# Reshaping a nanobody against ribonuclease VapC

The surface this nanobody covers on the bacterial ribonuclease VapC is mostly helical, with a stretch of strand alongside and charged residues bordering a hydrophobic patch.

Target sequence: MIVLLASTVLIDVLRARANRRAQLAELVEGGHTLATTALNIGEVYAGMRPGEEAKTEAFLSGLECYPITAAIARRAGSLKGKWAQKGRTLTLADMLVAATALEHDLTLMTDNRKDFPVAGLHLLP

Starting nanobody: QLQLVESGGGLVQAGGSMRLSCAASRNVASYRVGWHRQAPGKQRELVAKIIFGITGYADSVKGRFTISRDNTKNTVYLQMNSLKVEDTAVYYCAAYSSGERREYWGQGTQVTVSS

The predicted pose of the binder on its target:
Amino acid sequence: MIVLLASTVLIDVLRARANRRAQLAELVEGGHTLATTALNIGEVYAGMRPGEEAKTEAFLSGLECYPITAAIARRAGSLKGKWAQKGRTLTLADMLVAATALEHDLTLMTDNRKDFPVAGLHLLP
Amino acid sequence: QLQLVESGGGLVQAGGSMRLSCAASRNVASYRVGWHRQAPGKQRELVAKIIFGITGYADSVKGRFTISRDNTKNTVYLQMNSLKVEDTAVYYCAAYSSGERREYWGQGTQVTVSS
Repeated sequence: MIVLLASTVLIDVLRARANRRAQLAELVEGGHTLATTALNIGEVYAGMRPGEEAKTEAFLSGLECYPITAAIARRAGSLKGKWAQKGRTLTLADMLVAATALEHDLTLMTDNRKDFPVAGLHLLP
Repeated sequence: QLQLVESGGGLVQAGGSMRLSCAASRNVASYRVGWHRQAPGKQRELVAKIIFGITGYADSVKGRFTISRDNTKNTVYLQMNSLKVEDTAVYYCAAYSSGERREYWGQGTQVTVSS
């Protein structure tokens, strides 16, 4: 399967947190592909600490990278709007990631399952 | 333009070992590098890959093959142990970077495992 990595997972790998490197190694050994979106790349670079440039590039450049298309943006906006009508504000960033996973039939790895109340979305902790 | 050159292939007895090298024309630390193989009459298959020090293997080679990278030499290795006749194939090195949206391939090296 293709596993879409949310930004917090990417940061965990770069900073050697939460045993994420070992978790991802098991997925890769199982024949799975690691991916992210262009949005997540932007978020990681926005939060990058001094001295992390080389390792950040080395990690992110090796991942499959899904673009944020107009179709994905429309779907994300609709998901956010539906939940806003129910009184719950989900971020557009999270809905862009969710919409990417839905459009490409990807499994999303995230620490924040509660932020992704999206029908048909496959999640990994 | 990235160039990849494989070496280290040849003839080896079943149960033996061999190390393949993939020499890159420039630094590949920012690339996902993979070893692929193609046996006669079969489709090319991924054998091993390395991304940021995270490694993965096909089930058929797991525990027998090891991929590694030496960034000071711009070289990626495939250590192959406990070789079997079914490991006979042309082995290719490939490199991918999402920033370039391009996959680079070497021309391949033949590995032949005799019983």

All structures and binding changes here come from a model's predictions, not from measurements. Residues are numbered sequentially along each chain, without an antibody scheme. Each design edits the parent, meaning the best nanobody so far, and is compared with it.

## 1. What do G53E and Y96W do?

In the starting nanobody, G53 in CDR2 has no steady partner, and Y96 in CDR3 grazes target S61, L63 and E64. Computed binding goes up sharply, and both edits are kept. E53 forms a salt bridge with target R21, while W96 rests against target L63 and E64. The charge pairing and the broader ring may both contribute.

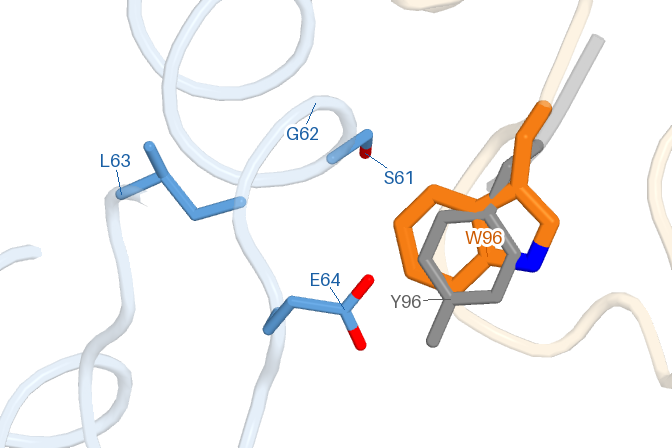
Y96W, with the old side chain in gray, the new in orange, and target S61, G62, L63 and E64 in blue. These views use one predicted model apiece and draw its polar contacts as dashes; the description keeps to bonds found in a majority of the models.

## 2. How do F52N and I54V fare?

In CDR2, F52 touches target V13, R21, K55, A58 and F59, and I54 touches target L24, A25 and F59. The pair is predicted to be very harmful. No reliable pose emerges, though shortening I54 may loosen its hydrophobic fit.

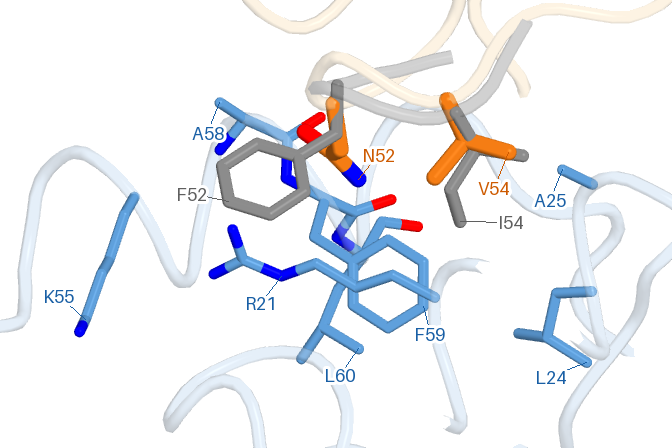
F52N and I54V on the parent's pose, near target L24, A25, A58 and F59.

## 3. What about F52I with T55Q?

F52 lies against the patch around target F59, while T55 in CDR2 skims target A25 and E29. Computed binding drops steeply. The model cannot place this nanobody confidently, so contacts offer no explanation.

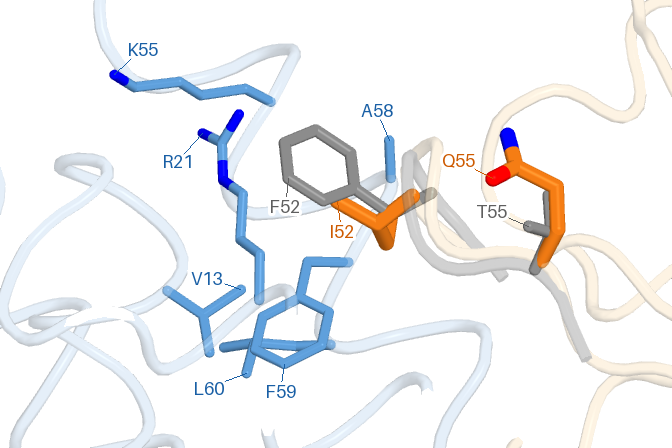
F52I and T55Q on the parent's pose, near target V13, R21 and F59.

## 4. What happens with I51Y and T55W?

I51 in CDR2 sits against target G62, and T55 hardly reaches the target. The edits are predicted to destabilize the complex greatly. Y51 adds target L63, W55 gains nothing, and binder S98 trades packing for a hydrogen bond at target S61. These small shifts leave the loss unexplained.

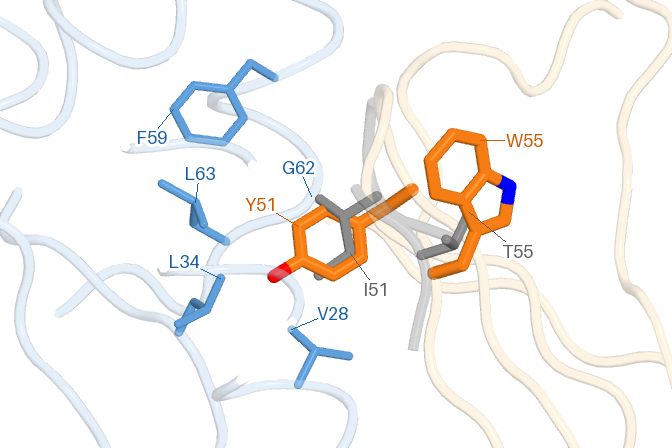
I51Y and T55W with target V28, L34, F59, G62 and L63.

## 5. What comes of A29Y, I54Y and S97Y?

A29 in CDR1 grazes target A58, S97 in CDR3 grazes target S61, and I54 meets target L24, A25 and F59. Computed binding falls sharply. The nanobody shifts, putting Y29 on target F59 and Y54 on target R21, A22 and A25. The three rings may be too bulky for the parent's arrangement.

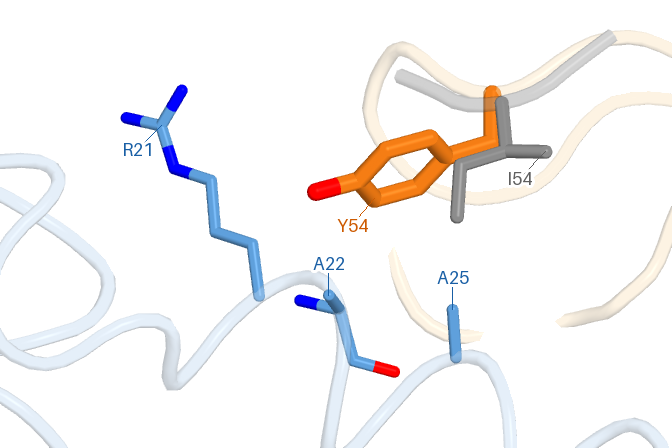
I54Y by target R21, A22 and A25, with the parent laid onto the new pose.

## 6. How do K49P and Y57W affect the complex?

In CDR2, K49 leans on target V28 and Y57 brushes target E29. The pair is predicted to diminish binding greatly. P49 still meets target V28 and W57 now packs against target E29, so the cost may lie in proline straining the backbone.

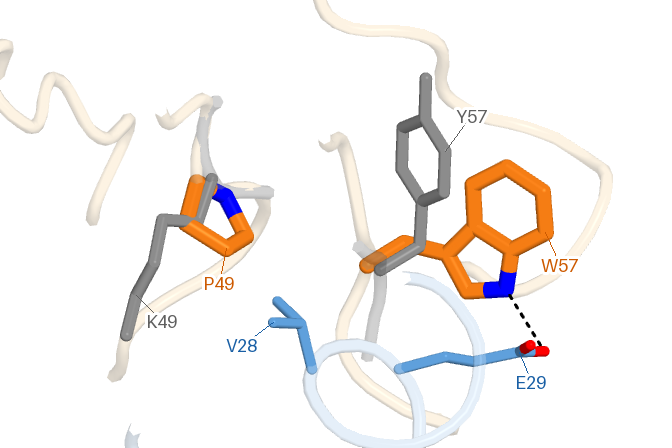
K49P and Y57W beside target V28 and E29.

## 7. What follows from S30T and W96Y?

S30 in CDR1 skims target E57, A58, S61 and G62, while W96 covers target L63 and E64. Computed binding goes far down. T30 meets target E57 and A58, and Y96 hydrogen-bonds to target E64 but loses L63. The new bond probably cannot replace tryptophan's hydrophobic coverage.

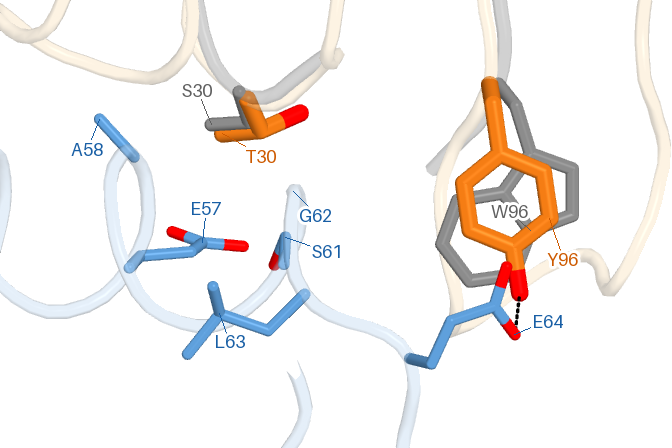
S30T and W96Y with target E57, A58, L63 and E64.

## 8. What do S30D, F52W and S98L change?

S30 makes only glancing contacts, F52 covers the patch around target F59, and S98 in CDR3 pairs backbone to backbone with target S61. The combination is predicted to be harmful. In a different pose, D30 meets target F59, W52 meets target V13, R21 and L24, and L98 bonds to the backbone of target L34. This arrangement seems a poor trade for the S61 pairing.

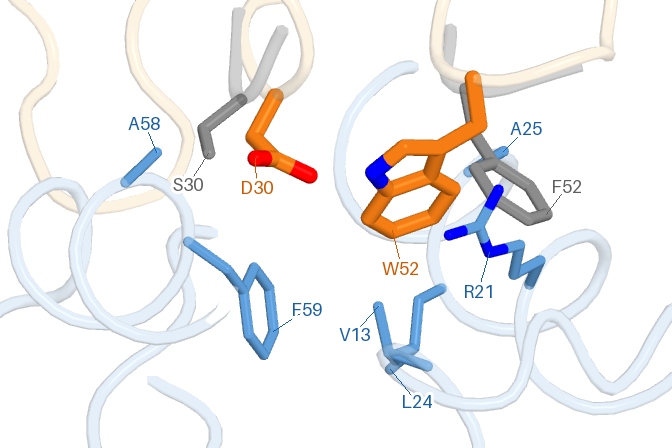
F52W and S30D near target V13, R21, L24 and F59, with the parent laid onto the new pose.

## 9. How about F52G and G99K?

F52 touches target V13, R21, K55, A58 and F59, whereas G99 in CDR3 has no steady partner. The edits are predicted to boost binding, and both carry forward. G52 only grazes the target, but K99 forms a salt bridge with target E57, and binder R32 and Y57 gain hydrogen bonds to target G62 and E29, respectively. The added charge may help, and removing the ring may let its neighbors settle closer.

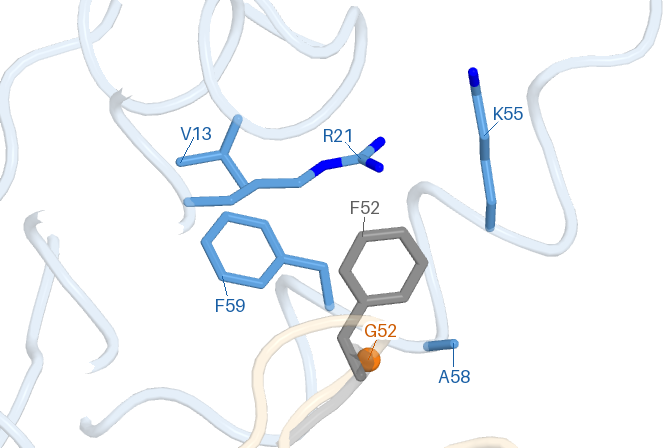
F52G with target V13, R21, K55, A58 and F59.

## 10. What is the effect of E53R and G56R?

E53 pairs with target R21, and G56 in CDR2 skims target A25, V28 and E29. Computed binding plunges, and no dependable pose remains. A likely cause is repulsion between R53 and target R21, though crowding at binder position 56 could contribute.

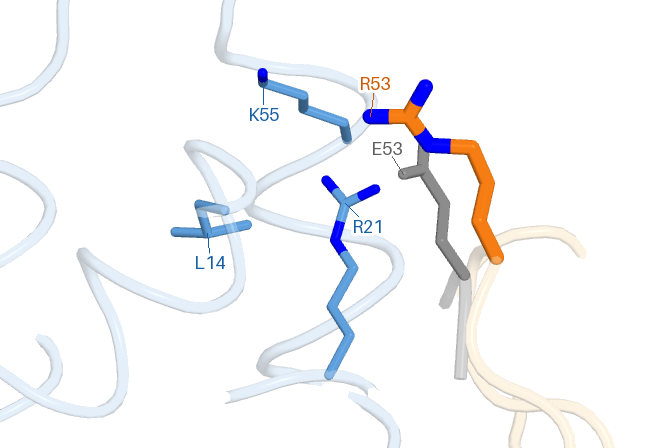
E53R on the parent's pose, near target L14, R21 and K55.

## 11. Where do I54P and G56L lead?

I54 now nestles among target V13, L24, A25 and F59, with G56 just reaching the surface. The pair is predicted to be strongly destabilizing. Without a trustworthy pose the cause is uncertain, but adding proline and removing glycine could distort CDR2.

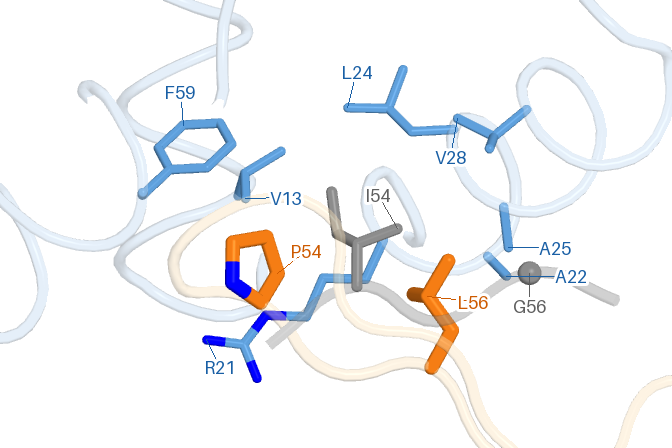
I54P and G56L with target V13, L24, A25, V28 and F59.

## 12. How do S30T, I51L and G52Y fare?

S30 and G52 lightly touch the helix around target A58, and I51 rests on target G62. Computed binding goes down. All three new side chains gain contacts, with Y52 reaching target V13 and L14, but binder R32, E53 and I54 each lose some packing. The ring may wedge its neighbors away.

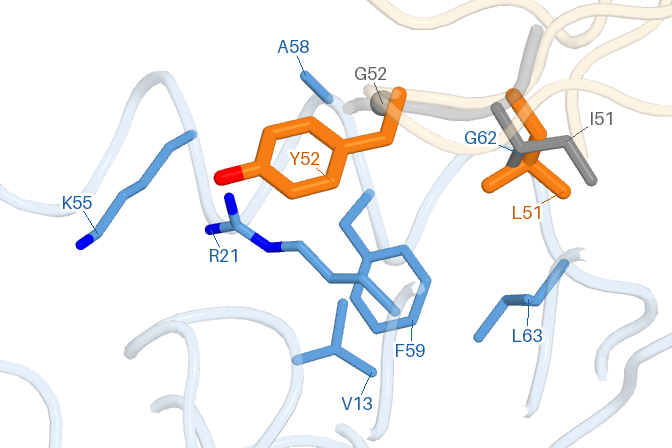
G52Y and I51L with target V13, A58, F59, G62 and L63.

## 13. What happens with S30T, V33I and S97T?

S30 and S97 both graze target S61, and V33 in CDR1 has no steady target contact. The trio is predicted to be helpful, and this design becomes the parent. T30 packs against target E57, T97 hydrogen-bonds to the backbone of target S61, and binder I51 gains target F59, while I33 stays out of contact. These modest enlargements may tighten the fit, though none can be credited alone.

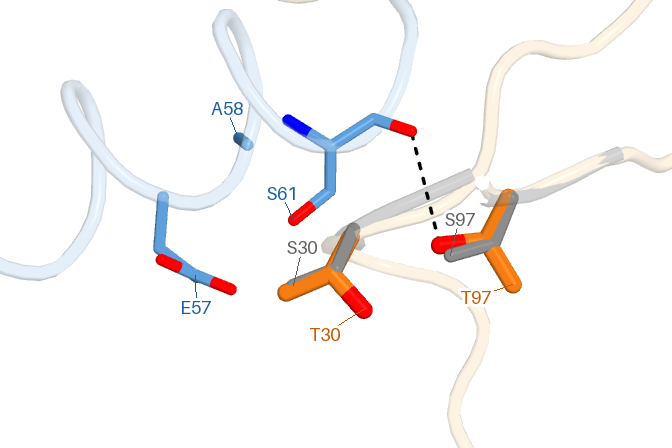
S30T and S97T beside target E57, A58 and S61.

## 14. What do I51L and I54E do?

I51 touches target F59 and G62, and I54 sits among target V13, L24, A25 and F59. Predicted binding is greatly diminished, with no convincing pose. Burying glutamate's charge in a hydrophobic patch is the likeliest cost.

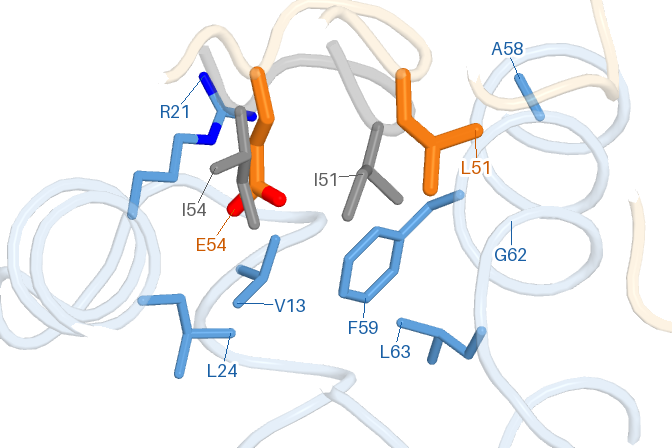
I51L and I54E on the parent's pose, near target V13, L24, F59 and G62.

## 15. What comes of G52F and K99Y?

G52 brushes target A58 and F59, and K99 pairs with target E57. The edits are predicted to be very harmful. Y99 offers a hydrogen bond in place of the salt bridge. F52 makes broad contact around target F59, but binder I51, E53 and I54 lose packing against target F59, R21 and V13, respectively. Crowding and lost charge may both matter.

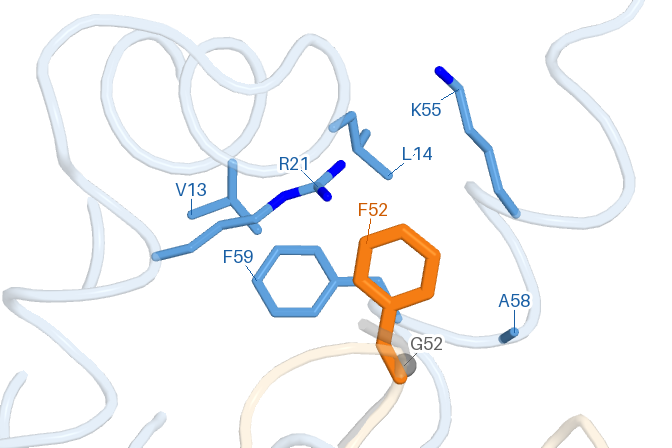
G52F among target V13, L14, R21, K55, A58 and F59.

## 16. What about V28I, T97N and R102P?

T97 bonds to the backbone of target S61, while binder V28 in CDR1 and R102 in CDR3 have no steady target partners. Computed binding falls steeply. No pose is reliable, but proline might bend CDR3 out of shape without touching the target.

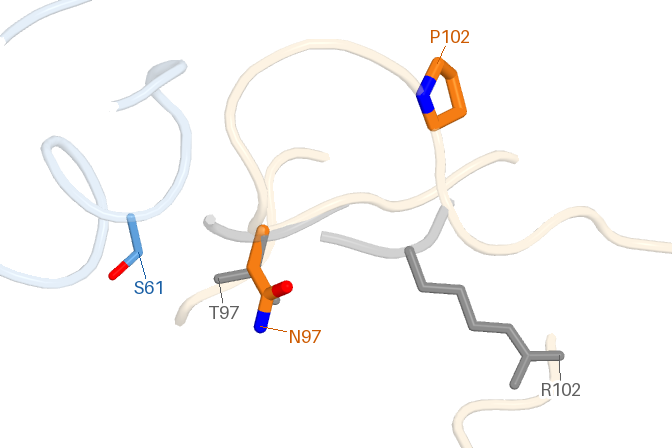
T97N and R102P on the parent's pose, with target S61.

## 17. How do R32S and I54W affect the complex?

R32 in CDR1 bonds to the backbone of target G62 and forms a salt bridge with target E64, while I54 occupies the hydrophobic patch. The pair is predicted to destabilize the complex severely. S32 loses both polar links, and although W54 adds target R21 and V28, binder Y57 loses its bond to target E29. Extra bulk apparently cannot repay those losses.

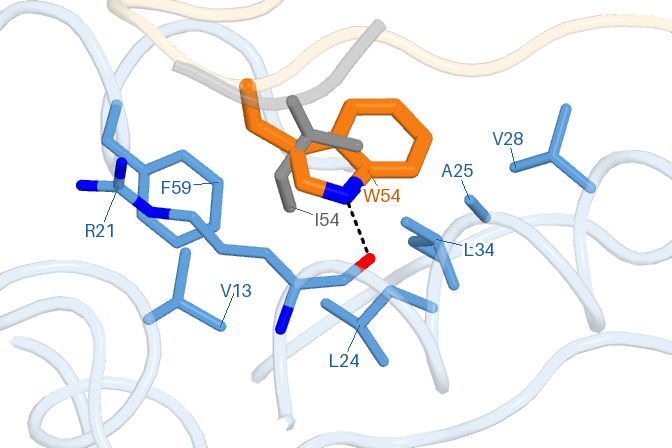
I54W with target V13, R21, L24, A25, V28 and F59.

## 18. What follows from G52F, T97N and K99Y?

G52 grazes target A58 and F59, T97 bonds to target S61, and K99 pairs with target E57. Computed binding goes down. N97 merely packs against target S61, and the likely costs of design 15 recur: lost CDR2 packing and a lost salt bridge. Yet the drop is milder with T97N added, suggesting that threonine's hydrogen bond is dispensable here.

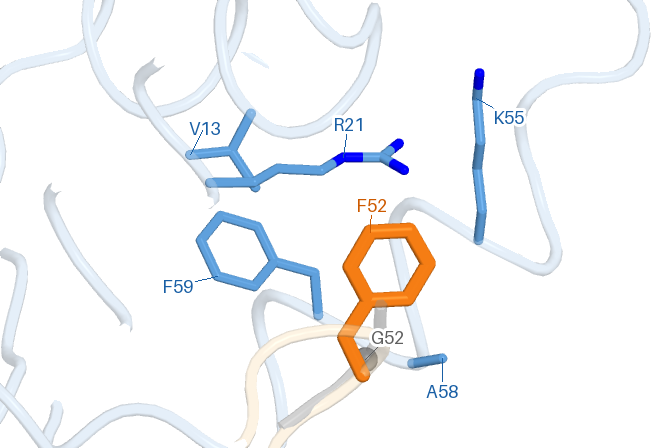
G52F beside target V13, R21, K55, A58 and F59.

## 19. What do G52F and K99R change?

G52 lies lightly on target A58 and F59, and K99 engages target E57. The edits are predicted to diminish binding greatly. R99 preserves the salt bridge, yet binder I51, E53 and I54 again lose packing. This points toward the ring at position 52, although arginine could share the blame.

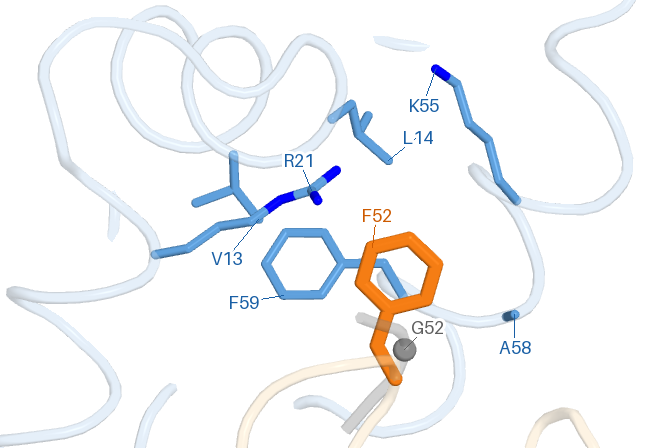
G52F with target V13, L14, R21, K55, A58 and F59.

## What does this target want from a binder?

Design 13 is the best overall, with computed binding far above the start. It carries S30T, V33I, F52G, G53E, Y96W, S97T and G99K.

Final nanobody: QLQLVESGGGLVQAGGSMRLSCAASRNVATYRIGWHRQAPGKQRELVAKIIGEITGYADSVKGRFTISRDNTKNTVYLQMNSLKVEDTAVYYCAAWTSKERREYWGQGTQVTVSS

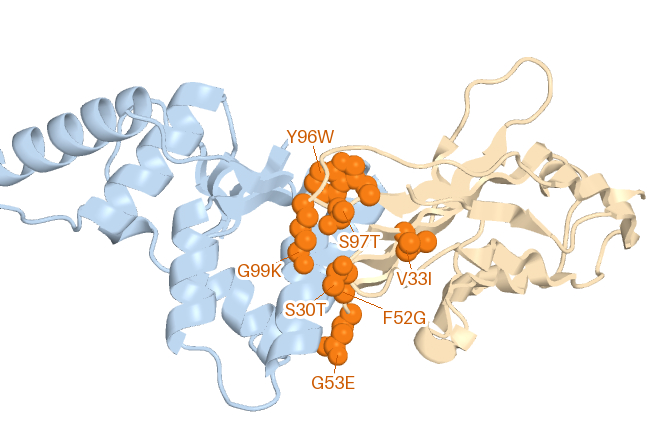
The final complex, with the target pale blue, the nanobody pale orange and the side chains that differ from the start as orange spheres.

The predictions favor a snug hydrophobic center: isoleucines at binder positions 51 and 54 around target F59, and tryptophan at 96 across target G62, L63 and E64. Around it they favor complementary charges, with binder R32, E53, K62 and K99 meeting target E64, R21, E29 and E57, respectively. Small polar residues complete the fit, with T30 against target E57, and T97 and S98 bonding to the backbone of target S61.

Alongside K99, the predictions favor glycine at binder position 52, since every design that restores a ring there scores lower despite that ring's contacts. They also argue against charge or large rings at 54, charge reversal at 53, and prolines in or beside the binding loops. Because the edits come in groups, these single-position preferences remain inferences.